# Fitting a nanobody to serine acetyltransferase

This site on Curtobacterium serine acetyltransferase poses a problem of mixed chemistry. Glycines and alanines in its loops offer backbone but little side chain to grip, while methionine, isoleucine and aromatic rings lie among basic residues. A binder has to cover the nonpolar parts without stranding the polar ones. Every structure and binding effect described here is computed, not measured.

The target sequence, possibly one domain of the enzyme: MTGIDIPRTVEIGPRLMIHHFGGIIIHPQAQIGADCVLRHGVTIGERREGGGVPIIEDNVTFGAYAQVFGPIRVGSGATLAAMAVVIDDVAPGTTVIGAPAKPTGRRDA

The starting nanobody: QVQLVESGGGLVQAGDSLRLSCAASGLTSSLFIMGWFRQAPGREREFVASINWDDGSTYGTDSVKGRFAISRDNAKNTMYLQMNSLKPEDTAVYYCAAVVLGESGDVPDYWGQGTQVTVSS

Predicted complex (target, then binder):
């Protein structure tokens, strides 16, 4: 086993970077933009069966074991910290942490 | 020099309870979240439960809800996993992990070396 389960139906933008293989699970209906970075243990999937799946925009960085569930949008340039459980939309350019994930104190401006 | 040390693993019978501990040391920054993961032989490491360090709120995977409870001692920078009604399928090496806020707003993560839990039928 390679430890990566990315179905062929997943729409993935160019230049996806996977730092370490193992435990990556992506729902077949998920969409992933360009220039995203995944670490091991990341899950992108449904929150409830049949309830829809995430749309990941460009340049999103996933920390190890980030869990992203449900019909949400993760904005361009977001950083999902390790172990984040992301169940709400993430604004572009923000860093979110925790379970459920919330923005940290870092701000652009 | 952040280090996470798990302890409390062992061999138990199905139906027994076990409590794991994970102590964080060498912190120069604040903890934001700690979590437990497990890896059975031949399987990928999987998420078990996590706890937010600021308010103590928790999240756990469905497979262990009702049986495992995560908690913390904020003063000791120590996280616990109380495992009840253990099943042979809970057999794994259990790892703790922590995320801190780094300088410039990065969020570095740290991982322990694991403690074995074996549940015989």
């Amino acid at each position: 086993m390679t430890g990566i389960d990315i179905p062929r139906t997943v729409e993935i933008g160019p230049r996806l970077m996977i730092h370490h293989f193992g435990g990556i699970i992506i729902h077949p209906q998920a969409q992933i933009g360009a220039d995203c970075v995944l670490r091991h243990g990341v899950t992108i999937g449904e929150r409830r069966e049949g309830g829809g799946v995430p749309i990941i925009e460009d340049n999103v960085t996933f920390g190890a074991y980030a869990q992203v569930f449900g019909p949400i949008r993760v904005g361009s340039g977001a950083t999902l910290a390790a172990m984040a459980v992301v169940i709400d939309d993430v604004a572009p350019g923000t860093t979110v942490i925790g379970a459920p994930a919330k923005p940290t104190g870092r701000r652009d401006a | 020099q952040v280090q996470l040390v798990e302890s409390g693993g062992g061999l138990v019978q199905a139906g027994d309870s076990l409590r794991l501990s994970c102590a964080a040391s060498g912190l120069t920054s604040s903890l934001f979240i700690m979590g437990w993961f497990r890896q059975a032989p031949g399987r990928e490491r999987e998420f078990v439960a996590s706890i937010n360090w600021d308010d103590g709120s928790t999240y756990g995977t469905d497979s262990v809800k009702g049986r495992f409870a995560i908690s913390r001692d904020n003063a000791k920078n120590t996280m616990y996993l109380q495992m009840n009604s253990l099943k042979p399928e809970d057999t794994a090496v259990y790892y703790c992990a922590a995320v801190v806020l780094g300088e410039s707003g990065d969020v570095p993560d740290y991982w322990g070396q694991g403690t074995q839990v074996t549940v015989s039928s």

Numbering runs sequentially along each chain, without an antibody scheme. Initially, the nanobody's CDR1 lies against target M83, I97 and G98, CDR2 reaches target V85 and A99, and CDR3 and the framework share target M83 and Y65. Each mutant is made from the running best and compared with it.

## S104L

The nanobody's S104, in CDR3, has no lasting contact with the target. Replacing it with leucine is computed to be unfavorable. The mutant cannot be placed reliably on the target, and with no contact to lose, the cause is unclear.

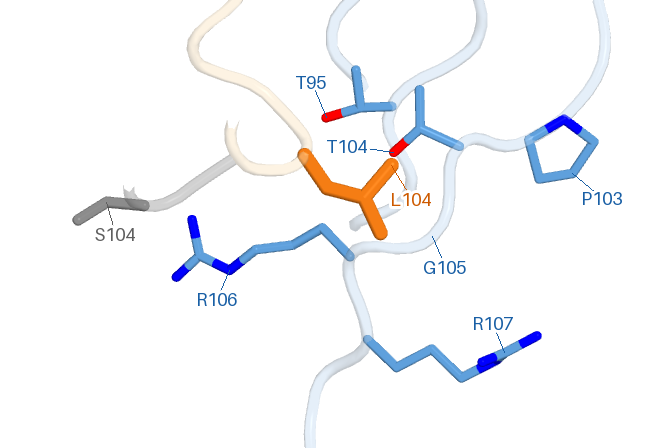
S104L overlaid on the earlier pose near target T95 and P103 to R107, with the old side chain gray, the new one orange and target residues blue. In every panel, a dashed line is a polar contact in that particular model; the text follows the consensus of the predictions, so the two can differ.

## F32Y

F32, in CDR1, rests against target I97, and tyrosine adds a hydroxyl to its ring. Predicted affinity is essentially unchanged, so phenylalanine stays. Y32 keeps I97 and also reaches target T104 and R107, but the extra reach apparently adds little.

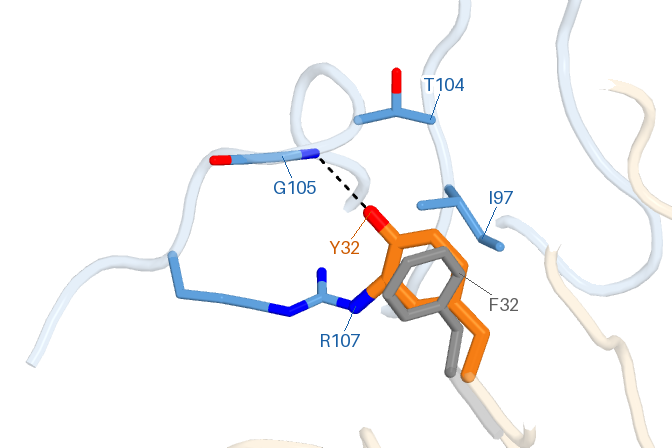
F32Y with target I97, T104, G105 and R107.

## A97I

At the base of CDR3, A97 touches target M83 with its methyl group. The isoleucine mutant is a poorer predicted binder. No dependable pose emerges, perhaps because a branched side chain takes up room that the methionine needs.

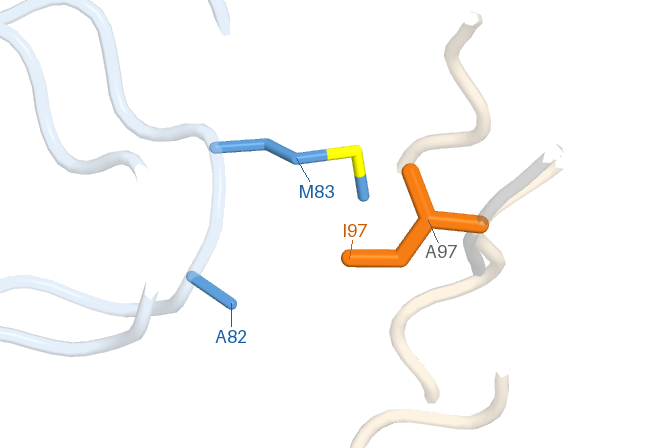
A97I overlaid on the earlier pose, beside target A82 and M83.

## A97W

The same alanine, next to target M83, now becomes tryptophan. This is expected to reduce affinity, and the pose is again uncertain. An aliphatic and an aromatic replacement both fare worse, which suggests a limit on size.

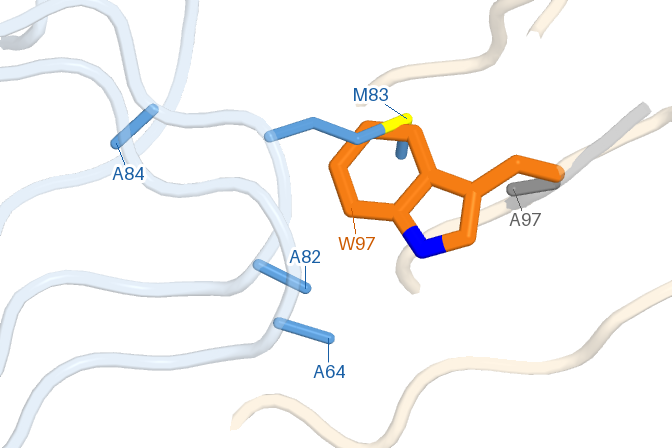
A97W overlaid on the earlier pose, with target A64, A82, M83 and A84.

## N52S

N52, in CDR2, hydrogen bonds to the backbone of target A99. Shortening it to serine is computed to be unfavorable, and the complex has no well-defined arrangement. Serine can hydrogen bond too, but probably lacks the reach and geometry of the amide.

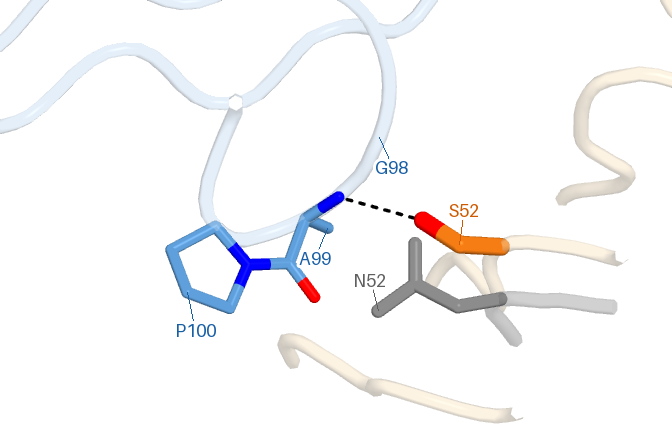
N52S beside target G98, A99 and P100.

## G105W

G105, in CDR3, has no consistent partner on the target at this stage. Tryptophan here makes a poorer predicted binder, with no trustworthy pose. The loop may need glycine's backbone freedom, or it may have no room for an indole.

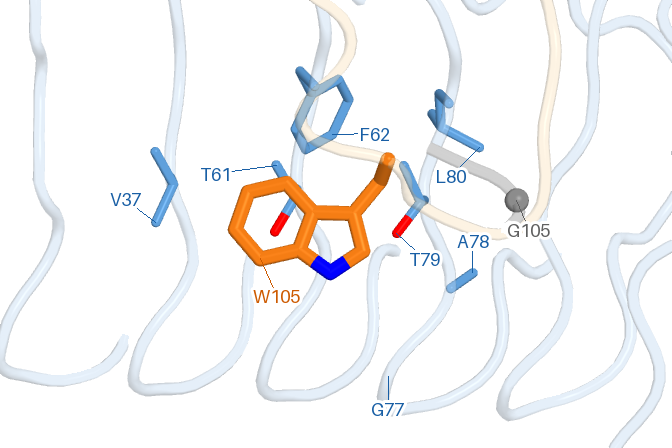
G105W overlaid on the earlier pose, near target V37, T61, F62 and G77 to L80.

## G35I

G35, at the end of CDR1, only grazes target M83. Introducing isoleucine is expected to reduce affinity. The mutant finds no convincing placement, and I suspect that any gap beside the methionine is too small for it.

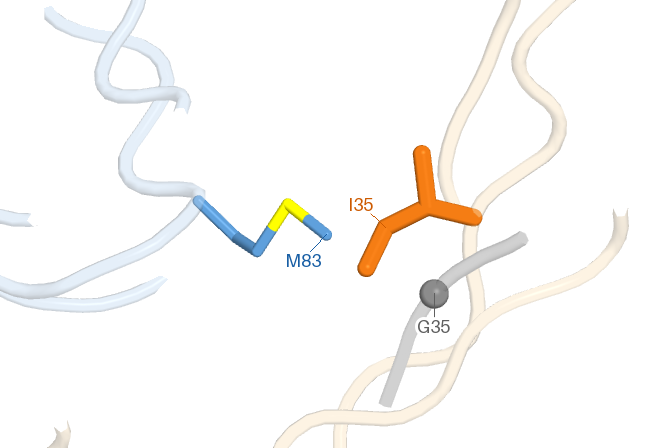
G35I beside target M83.

## I33V

I33, in CDR1, contacts target M83, I97 and G98, and valine is shorter by one carbon. The replacement is computed to be favorable, and this mutant becomes the running best.

V33 keeps G98 as the pose shifts. Nanobody F32 now also meets target G98, framework F47 reaches target Q67, and S50 hydrogen bonds to the backbone of target A99. In exchange, nanobody Y59 leaves target A99 and V99 leaves target A82. The smaller side chain probably lets the nanobody settle more comfortably against this shallow loop.

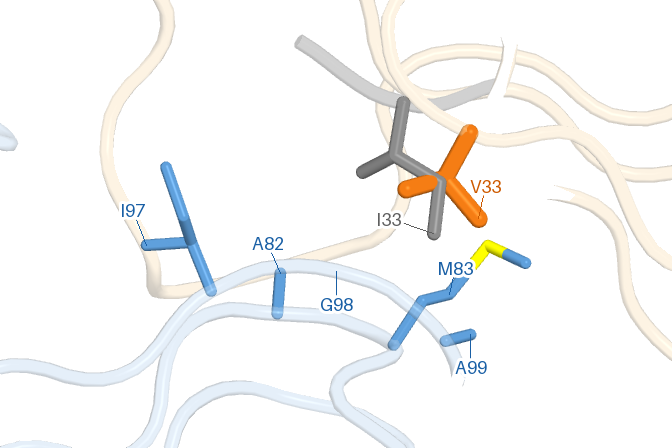
I33V with target A82, M83, I97, G98 and A99.

## F32L

In the shifted pose, nanobody F32 covers target I97 and G98. Leucine is computed to be about neutral and is not carried forward. L32 merely brushes I97, so close packing of the ring seems to contribute little.

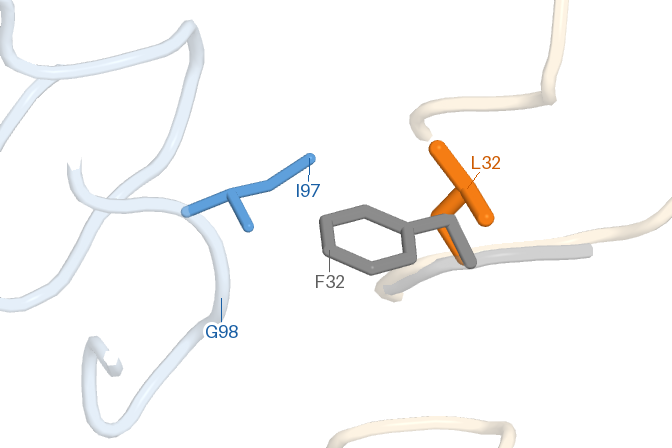
F32L beside target I97 and G98.

## G35S

Nanobody G35, still at the edge of target M83, is replaced with serine. The mutant is a better predicted binder and takes over as the running best.

S35 touches M83 just as lightly, while framework F37 gains contact with target Q67. Serine may fill a small gap or steady the strand without the bulk of isoleucine, although isoleucine was tried before the pose shifted. Its own contacts do not explain the gain.

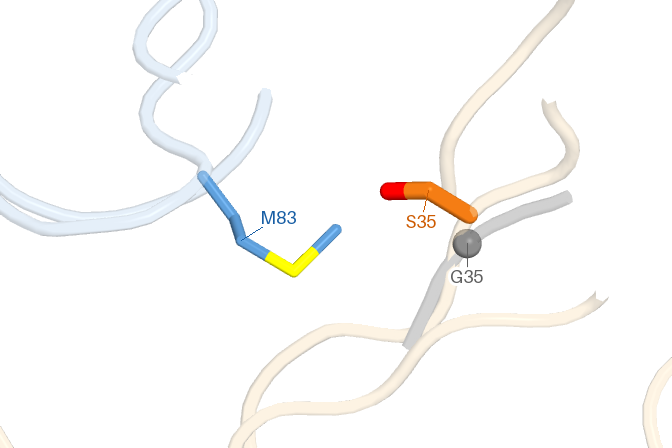
G35S beside target M83.

## A98M

A98, in CDR3, makes only glancing contact with target M83. Methionine is expected to reduce affinity, so alanine stays.

M98 engages M83 no more closely, and the changes appear elsewhere. Nanobody E44, L101 and V107 pick up target G23, I97 and A64, respectively, while F32 loses target I97 and G98, and V33 loses its contact with target A99. The longer side chain may rearrange CDR3 at the expense of CDR1.

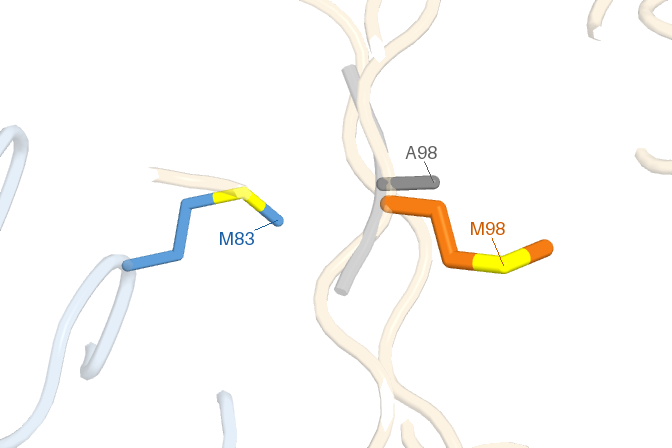
A98M beside target M83.

## S50E

S50, in CDR2, lies against target A99 and hydrogen bonds to its backbone. Glutamate gives a much poorer predicted binder, and no reliable pose remains. A likely reason is that a longer, charged side chain is forced into a close contact with nothing to offset its charge. A carboxylate also cannot donate a hydrogen bond as the hydroxyl can.

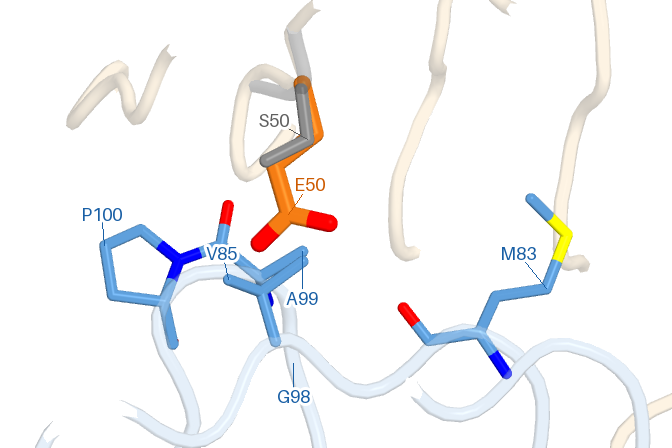
S50E overlaid on the earlier pose, with target M83, V85, G98, A99 and P100.

## I51G

The neighboring I51 has only marginal contact with target A99. Removing its side chain leaves predicted affinity about where it was, and isoleucine is retained.

G51 is equally marginal. Nanobody D55 gains a salt bridge to target R106, while F37 loses target Q67 and Y59 loses target R47, changes that may offset each other. This side chain normally points into a nanobody's core, so its removal could still cost folding stability.

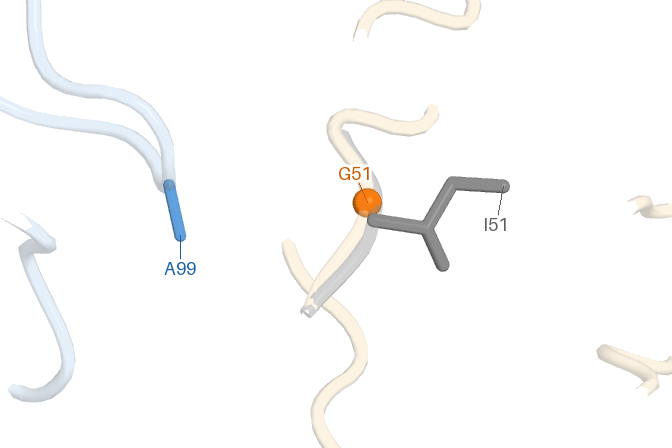
I51G beside target A99.

## N52R

Nanobody N52 now nestles against target G98 and A99 and hydrogen bonds to the backbone of A99 and P100. Arginine is computed to be strongly unfavorable, leaving the pose unresolved. Its length and its charge, near target K102, could both interfere. Since the shorter serine also fared worse, the specific fit of the amide probably matters.

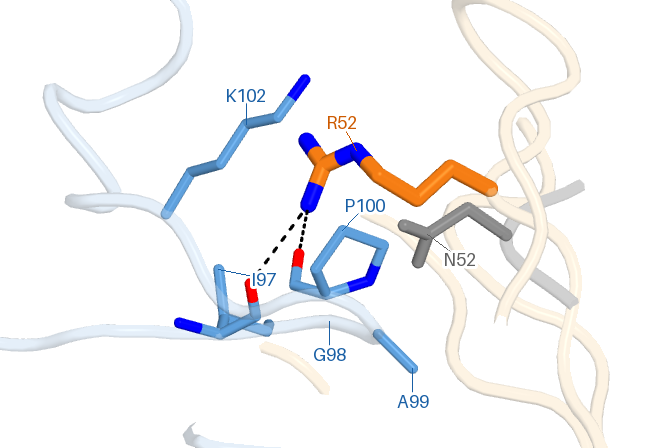
N52R with target I97 to P100 and K102.

## D109P

D109, in CDR3, began with a salt bridge to target R39, but in the running best it hydrogen bonds to target H40 and touches Y65. Proline is expected to enhance affinity, and the mutant becomes the new running best.

P109 gives up the hydrogen bond, keeps Y65 and adds target M83, while nanobody Y59 loses target R47. The nonpolar ring plausibly suits a tyrosine and a methionine better than a carboxylate does, and it may also stiffen the end of CDR3.

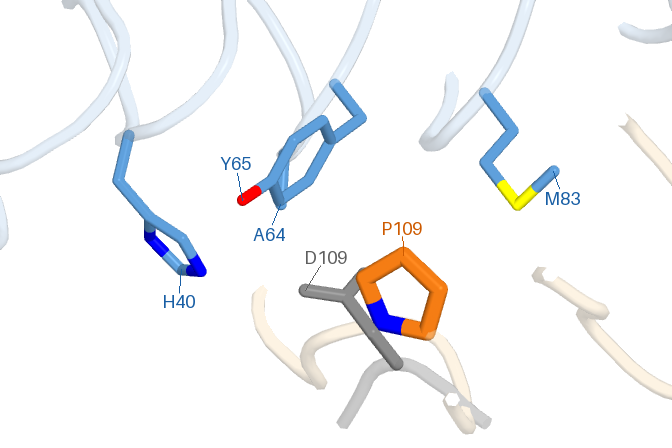
D109P with target H40, A64, Y65 and M83.

## F32L revisited

Nanobody F32 still contacts target I97 and G98 when leucine is tried in this newer background. The mutant is a comparable predicted binder, and phenylalanine remains. L32 sits against I97, and framework E44 loses target G3. As with the earlier replacements here, the position appears tolerant of different large hydrophobic side chains.

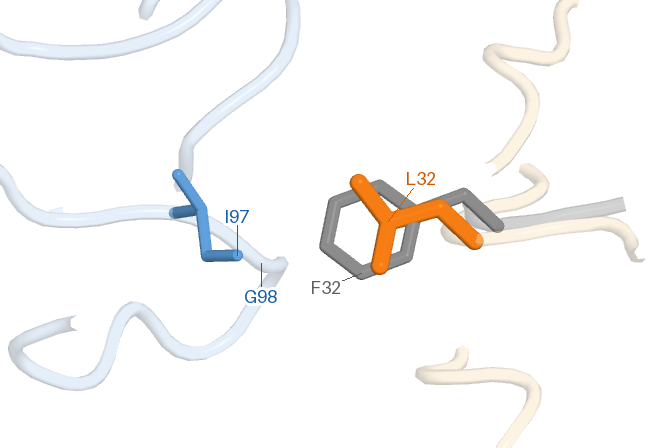
F32L in the newer background, beside target I97 and G98.

## The resulting design

The best design carries I33V, G35S and D109P. It is a far better predicted binder than the starting nanobody, although its modelled interface is only moderately certain.

Its sequence: QVQLVESGGGLVQAGDSLRLSCAASGLTSSLFVMSWFRQAPGREREFVASINWDDGSTYGTDSVKGRFAISRDNAKNTMYLQMNSLKPEDTAVYYCAAVVLGESGDVPPYWGQGTQVTVSS

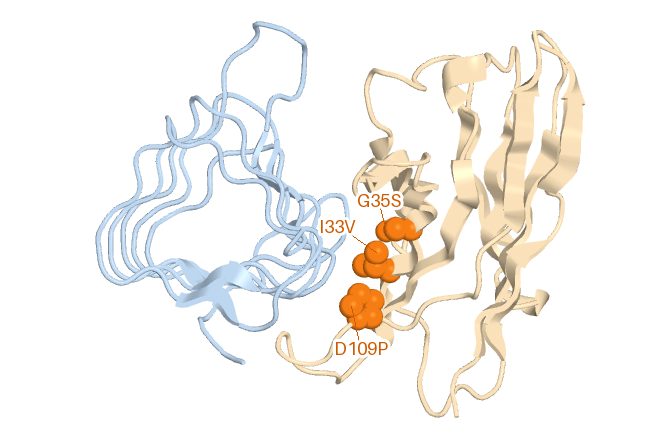
The whole final complex, with the target pale blue, the nanobody pale orange and side chains that differ from the start as orange spheres.

## What this target wants from a binder

The predictions favor compact side chains around target M83, which is enclosed by nanobody V33, A97, V99 and P109. Valine is preferred to isoleucine at 33, serine to glycine at 35, and proline to aspartate at 109. Bulkier residues at 35, 97 and 98 are computed to be unfavorable, even when hydrophobic.

At the target loop from G98 to P100, the predictions favor short, neutral side chains that hydrogen bond to backbone. Nanobody S50 and N52 fill that role, and long charged replacements there bring the largest predicted losses. Position 32, over target I97, accepts phenylalanine, tyrosine or leucine.

Aromatic residues cover much of the remaining surface: nanobody F37 and W111 meet target Y65, while F47 and Y59 meet target F69 and V85. Nanobody D55 and D106 form salt bridges with target K102 and R39. None of these positions was varied, so their importance rests on the modelled structure alone.

In CDR3, the predictions argue against leucine at 104 or tryptophan at 105, where the final design's glycine forms a backbone hydrogen bond with target A64. Overall, they favor a close fit around the target's methionine and exposed backbone over added bulk.